The surface that this binder covered is mostly helical. One stretch offers leucines, a proline and a cysteine among polar and charged side chains, and another offers a phenylalanine and a tyrosine near a glycine, an arginine and a glutamate. It belongs to a bacterial bifunctional deaminase-reductase C-terminal domain-containing protein from Bacteroidales.

Target sequence: MPKIQAVTAMTLDGFLPDAADMSMRWVMNHRKGFAHWRERCDARILPHSILDLLCEKDGKGNTFTYLAEVSDSESLELLRGLSFYNLVDELIVYLLPISSGGGTSIQNILPTLQWRLHEATTFSNGICRLIYRNPRKM

The starting design was an 80-residue minibinder: GSLAERAERYLSENIGLKDVKALALAHSGITVDIVFKASGKYYIAELSISPQGNFKLKYLPEIKDEKVVENVVKKIKAVN

Here is the predicted structure of the unmutated complex.
Amino acid sequence: MPKIQAVTAMTLDGFLPDAADMSMRWVMNHRKGFAHWRERCDARILPHSILDLLCEKDGKGNTFTYLAEVSDSESLELLRGLSFYNLVDELIVYLLPISSGGGTSIQNILPTLQWRLHEATTFSNGICRLIYRNPRKM
Amino acid sequence: GSLAERAERYLSENIGLKDVKALALAHSGITVDIVFKASGKYYIAELSISPQGNFKLKYLPEIKDEKVVENVVKKIKAVN
């Protein structure tokens, strides 16, 4: 099975950040943000690609990495599908120093399990990057 | 009828596929994923379902390898 990474940003209170927010723009565009993962993956998972992943043969092995980048409502549905089939190996969360009080909830999409923290990194702009690993895929 | 039977009718009547028979179906949120056979060919489809129960086809690739069909059916049944 190839490795599947999902990368998303999240407000402190569990919502998908507004695309116009300065911290969200940093995550989307900065070399330490989503670009870090884009440049290192072997292929991107596009919206509605879950069915193709389910049909894929296991010939690519653990060295092949797919990235699901979550930044809007359409790509959030990609995370829902990956979570439903328990396909995510690593969840990368950029936790923004924002409480939005509303919006599109990420918490209702993630699978109910205890993730294993692999790495936590802080940035000077108040963003925290958390890398969680799926214990049921280790 | 069952959700699978309703999806079969949608695929037959609205999409125009013939001899539709569902093999497995999973439903999460507004998304319905269905593996089925039609006219001797295998497909997997992503449908959306409205609160009123109306389907909309989103994606419909053919699965040409029967071994893949067996594996996908198992994966879809495992989440039910």

All structures and binding effects here were computed, and however reasonable they look, none was measured. Each step was made on the best design so far, called the template, and ranked against it.

## Step 1: A26L/S28V

Two small side chains on the binder's first strand, A26 and S28, both lay against target F84 and were swapped for larger hydrophobic ones. The pair was strongly disfavored by the calculation. The complex could not be modelled reliably, leaving no new contacts to inspect. Crowding around F84 was a possible cause, but neither mutation could be blamed individually.

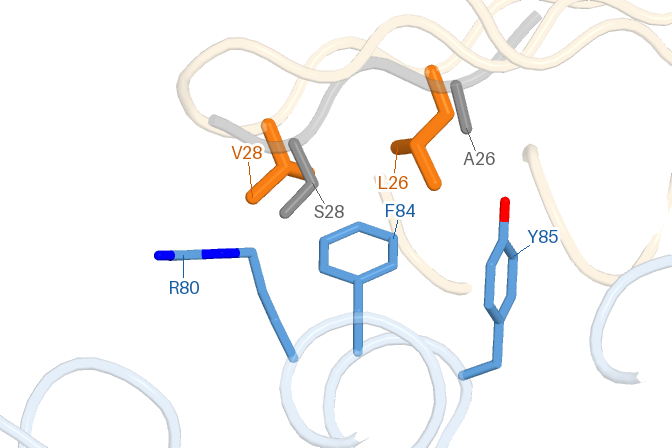
A26L/S28V near target R80, F84 and Y85, with old side chains in gray, new ones in orange and target residues in blue. In every panel, a dashed line is a polar contact in that particular model; some don't hold up in repeat predictions, and the text doesn't count them.

## Step 2: V79M

Binder V79, at the end of the second helix, rested against target F84 and Y85. With methionine there, the design ranked far lower. No trustworthy binding mode emerged, which suggested that the longer side chain did not fit beside the two rings.

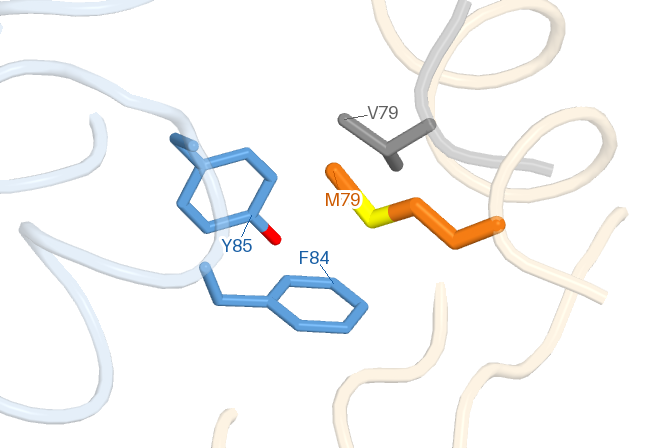
V79M beside target F84 and Y85.

## Step 3: K75I

On the same binder helix, K75 leaned on target L54 and hydrogen-bonded to its backbone. Changing it to isoleucine left the ranking about level, and the template stayed. I75 contacted target L54 and Y85, so added nonpolar contact may have offset the missing hydrogen bond.

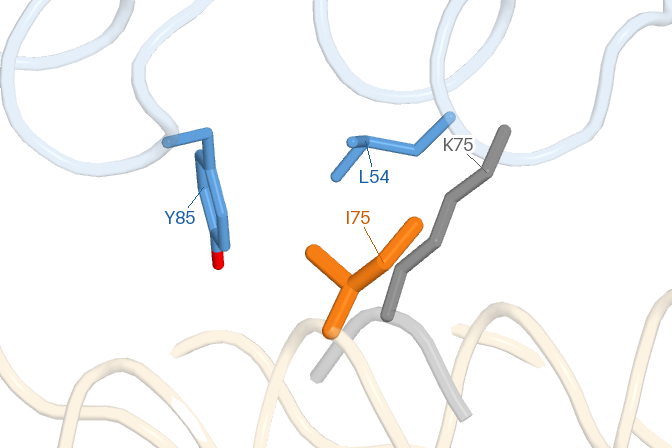
K75I with target L54 and Y85.

## Step 4: N14T/V79A

This step changed N14, on the binder's first helix and without lasting target contact, and shortened V79 where it met target F84 and Y85. The calculation had no real preference, so neither mutation was kept. T14 stayed out of the interface, while A79 still reached both rings, apparently well enough to stand in for valine.

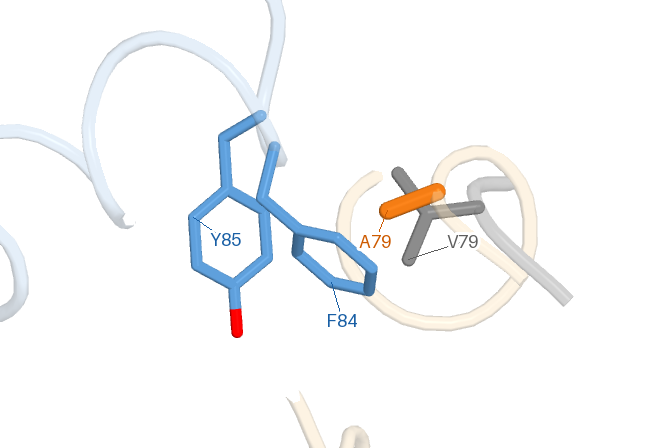
V79A, one mutation of the pair, against target F84 and Y85.

## Step 5: K75V

Valine replaced binder K75, the lysine that touched target L54 and bonded to its backbone. The variant ranked alongside the template and did not replace it. V75 lay against target Y85 instead, and the hydrogen bond from binder E46 to target H48 also disappeared. Neither polar contact seemed essential.

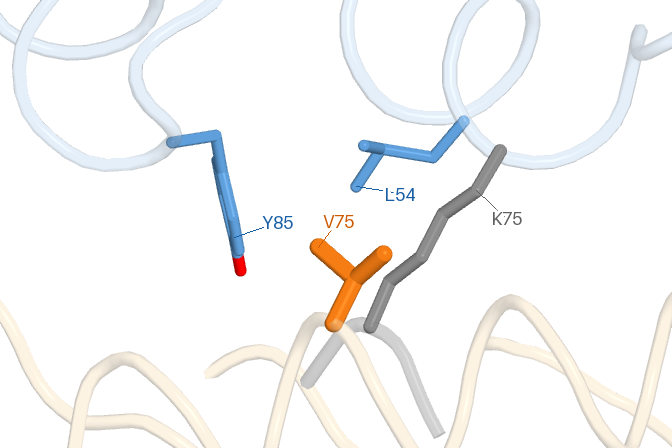
K75V with target L54 and Y85.

## Step 6: V79A

Binder V79, the neighbor of target F84 and Y85, became alanine with no accompanying mutation. Predicted binding was essentially unchanged, and valine stayed. A79 again held both contacts. Read with step 2, this suggested a position that could lose bulk much more easily than gain it.

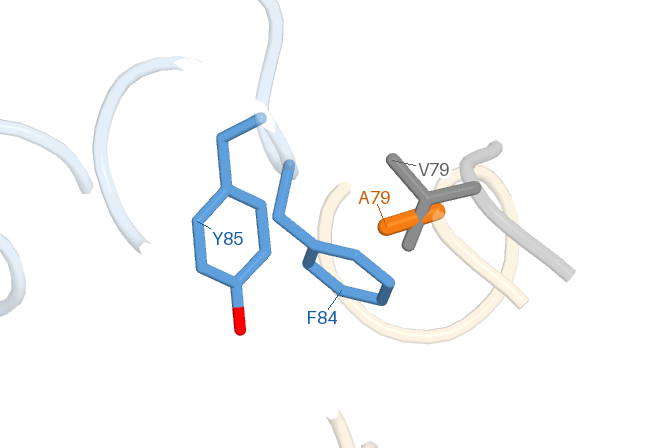
V79A facing target F84 and Y85.

## Step 7: K58T

K58, on the binder's fourth strand, only grazed target H48. Threonine in its place was neither favored nor disfavored, leaving the starting design as the template. T58 had no persistent partner, and the hydrogen bonds from binder E46 to target H48 and binder K75 to target L54 were lost. As in step 5, those bonds appeared to be worth little, perhaps because water competes well for exposed polar groups.

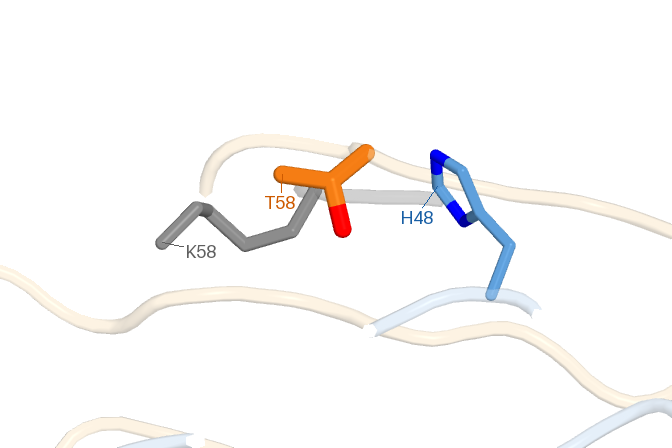
K58T near target H48.

## Step 8: S28Y

Binder S28, whose contact was with target F84, was enlarged to tyrosine. This was a far better predicted binder, and it became the template.

Y28 spread across target R80, G81, F84 and Y85. Nearby, the backbones of binder I30 and T31 gained hydrogen bonds to target E77, and I30 also settled against that glutamate. Binder E46 and K75 lost their hydrogen bonds, and binder V72 lost contact with target C55. A glycine leaves a hollow on a helix surface, so the ring probably filled the space over G81 and helped seat the adjacent binder loop.

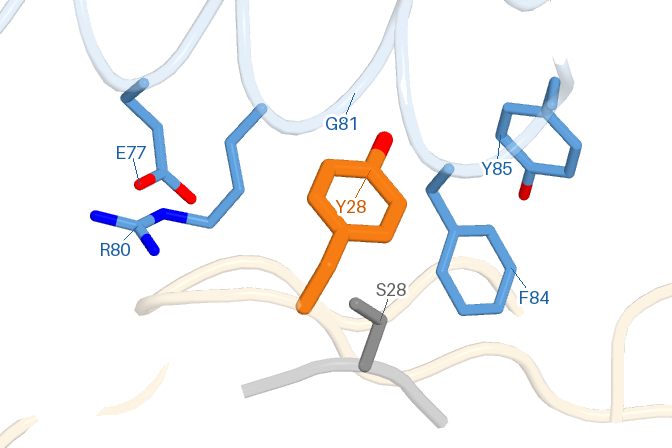
S28Y among target E77, R80, G81, F84 and Y85.

## Step 9: E46M

In the new template, E46 on the binder's third strand sat against target L51, no longer bonded to H48. The calculation favored methionine here, and E46M was carried forward. M46 touched both P47 and L51 of the target. A flexible, nonpolar side chain likely suited proline and leucine better than a carboxylate, which is costly to shield from water.

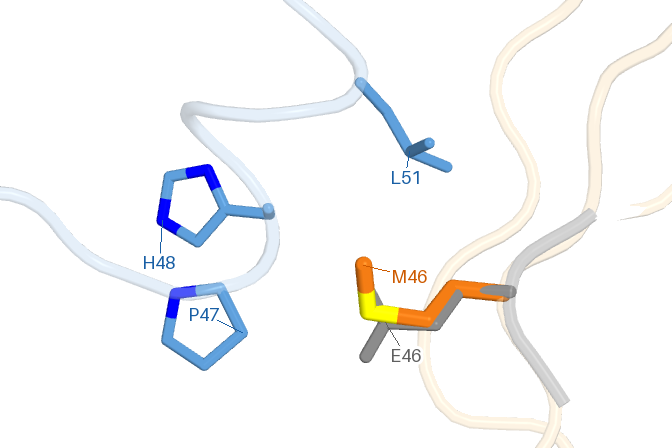
E46M with target P47, H48 and L51.

## Step 10: G29K

Lysine replaced binder G29, a loop residue in marginal contact with target E77 and R80. The design ranked lower and was set aside.

K29 formed a salt bridge with E77, but also lay against R80, bringing two positive charges together. Binder I30 and T31 lost their hydrogen bonds to E77. Gains elsewhere, including a salt bridge from binder K75 to target E56, did not rescue the design. The likely costs were repulsion and disturbance of a loop that may have needed glycine's backbone freedom.

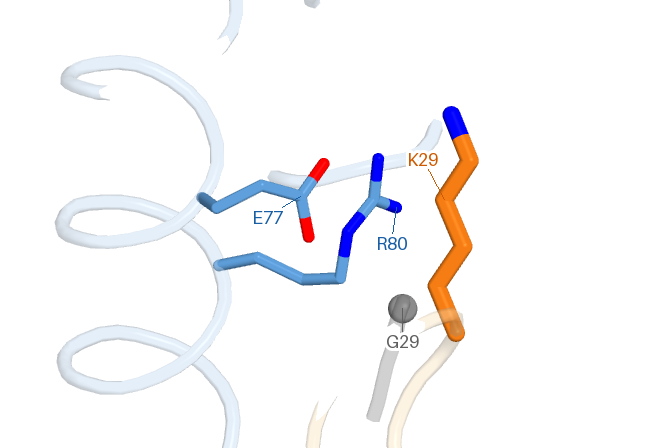
G29K beside target E77 and R80.

## Step 11: K75I/N80S

Two lightly engaged binder residues changed together: K75, by now only brushing target L54, and the terminal N80, which skimmed target F84. The double mutant ranked higher and took over as the template.

I75 made firmer contact with L54, S80 remained peripheral, and binder V79 regained target Y85. Binder P61 and V72 lost contact with target L51 and L54, respectively. Better hydrophobic packing along the helix was a plausible reason. However, K75I had been neutral on the starting design and N80S was never tried alone, so the credit belonged to the pair.

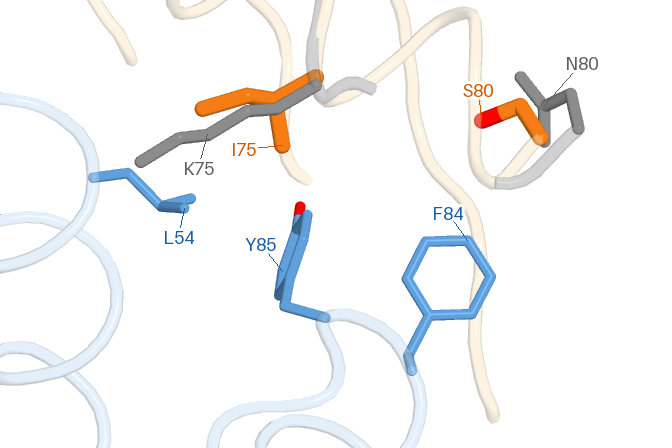
K75I/N80S with target L54, F84 and Y85.

## Step 12: Y28Q/E62D

Glutamine replaced binder Y28, which covered target R80, G81, F84 and Y85, while aspartate replaced binder E62, a loop residue whose backbone bonded to target K57. The result was a much poorer predicted binder and was dropped.

D62 kept the backbone bond. Q28 reached only R80 and F84, and binder T31 lost its hydrogen bonds to target E77. Removal of the ring was the likelier cause, in keeping with step 8, although the two mutations were not separated.

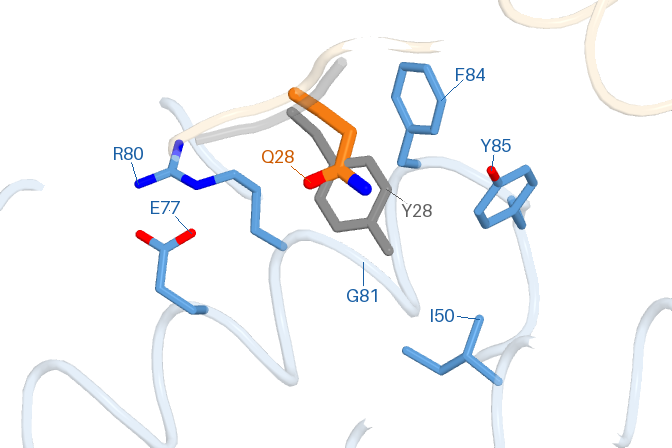
Y28Q among target I50, E77, R80, G81, F84 and Y85.

## Step 13: M46F/S80T

Binder M46, lying on target P47 and L51, became phenylalanine, and binder S80, at the fringe of target F84, became threonine. The calculation disfavored the combination, so the template held.

F46 kept the same partners, T80 engaged F84 more fully, and binder P61 picked up target K57. These contacts did not explain the drop. A rigid ring may have fitted less well than methionine, but threonine could also have contributed.

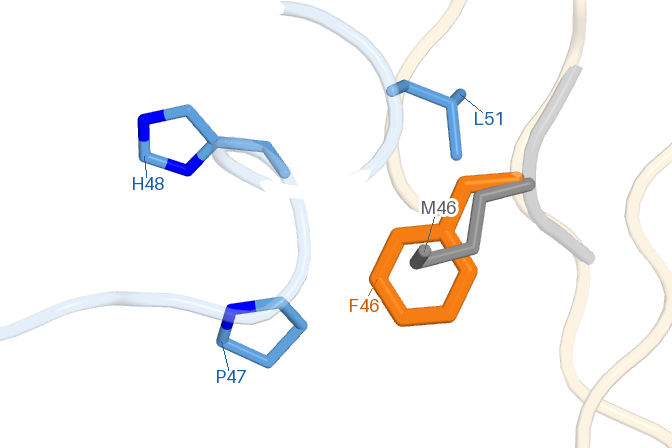
M46F with target P47, H48 and L51.

## Step 14: D33Q/S80K

D33, on the binder's second strand, touched target L51 and hydrogen-bonded to target Y85. It was mutated along with binder S80, in slight contact with target F84. This variant ranked below the template and was not kept.

Q33 preserved both interactions and also pressed against Y85, while K80 found no stable partner. Binder I75 and I76 gained contact with Y85 as Y28 lost it, and binder I44 and Y59 came away from target C55 and L51, respectively. The longer glutamine may have shifted the packing, though a cost from the lysine could not be excluded.

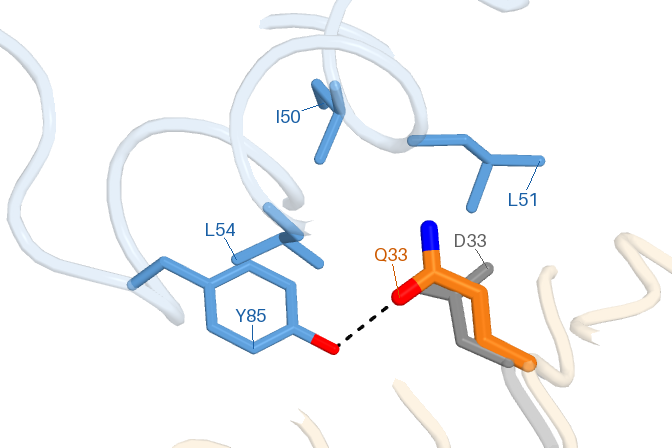
D33Q with target I50, L51, L54 and Y85.

## Step 15: R6S

R6, on the binder's first helix, had no sustained contact with the target. Serine there made an equivalent predicted binder and was not adopted. S6 was just as uninvolved, which probably explained the indifference.

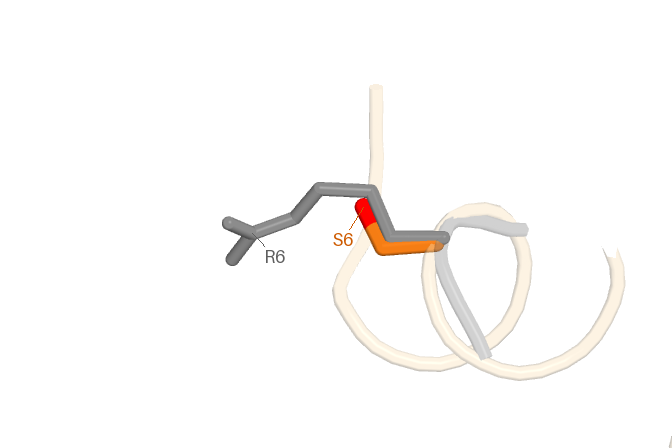
R6S, with no target residue near enough to draw.

## Step 16: G29K

Binder G29, still at the edge of target E77 and R80, was changed to lysine on the template that now carried K75I/N80S. Once again the calculation disfavored it, and glycine stayed. The salt bridge to E77 and the close approach to R80 both returned, and binder I30 and T31 again lost their bonds to E77. A salt bridge seemed a poor exchange for that network.

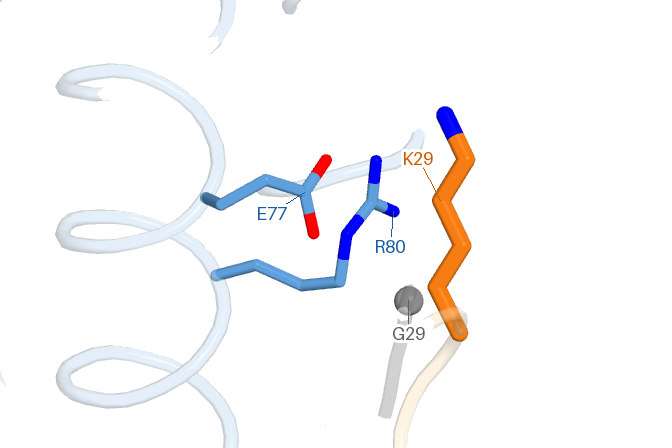
G29K with target E77 and R80.

## Step 17: I75V

Binder I75, seated against target L54, was trimmed to valine. The ranking hardly moved, and isoleucine was retained. V75 made only glancing contact with target L54 and Y85. Close packing here therefore looked dispensable, another reason not to assign the gain in step 11 to the L54 contact alone.

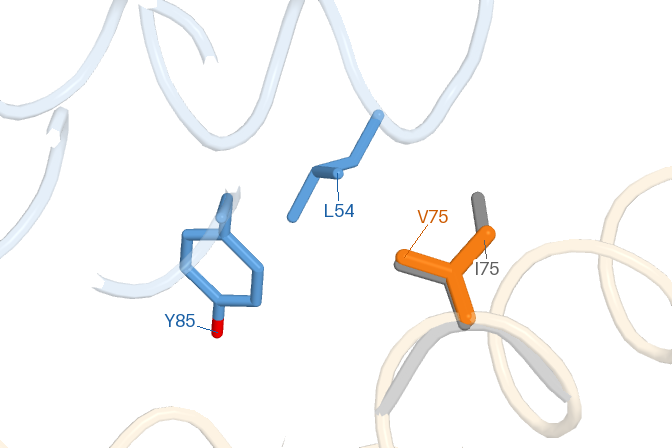
I75V near target L54 and Y85.

## Step 18: H27R

Arginine replaced H27, a residue on the binder's first strand that scarcely reached target F84. The two designs ranked about equally, and the template was unchanged. R27 was similarly marginal, although binder I75 gained contact with target Y85. Side chains alternate sides along a strand, so position 27 probably pointed away from the face used by A26 and Y28.

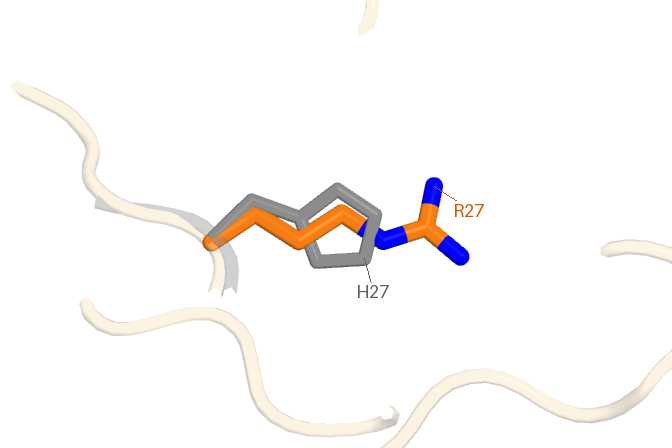
H27R, with no target residue close enough to be shown.

## The final design and what the predictions favor

The best design overall came from step 11. It carried S28Y/E46M/K75I/N80S, ranked far higher than the start and had a confidently predicted interface.

Final sequence: GSLAERAERYLSENIGLKDVKALALAHYGITVDIVFKASGKYYIAMLSISPQGNFKLKYLPEIKDEKVVENVVKIIKAVS

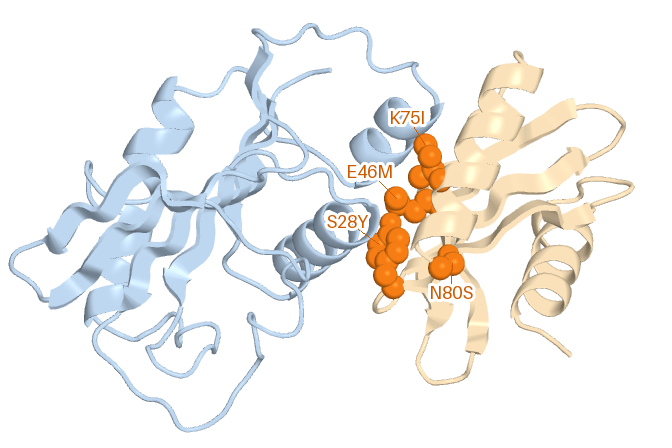
The final complex, with the target in pale blue, the binder in pale orange and the side chains of S28Y/E46M/K75I/N80S as orange spheres.

Above all, the predictions favored tyrosine at binder position 28, lying over target G81 among R80, F84 and Y85. Next to it, they preferred glycine at 29, with binder I30 and T31 hydrogen-bonded to target E77. The other individually supported gain was a flexible hydrophobic side chain, methionine, at binder position 46 against target P47 and L51. Binder I75 and S80 were favored as a pair, with valine about as good at 75. Position 79 suited a small side chain, either valine or alanine.

The rest of the modelled interface relied on binder A26 against target F84, binder D33 and Y59 touching target L51 and bonding to Y85 and D52 respectively, and the backbone of binder E62 bonding to target K57. The aliphatic binder residues I44, I63, V68 and V72 surrounded target C55. None of these was varied alone, while mutations at binder positions 6, 14, 27 and 58 made little difference.

The predictions argued against methionine at 79 and lysine at 29, and against the pairs A26L/S28V, Y28Q/E62D, M46F/S80T and D33Q/S80K. Overall, they favored fitting side chains to the size of the target's nonpolar patches while leaving the hydrogen bonds to its E77 intact.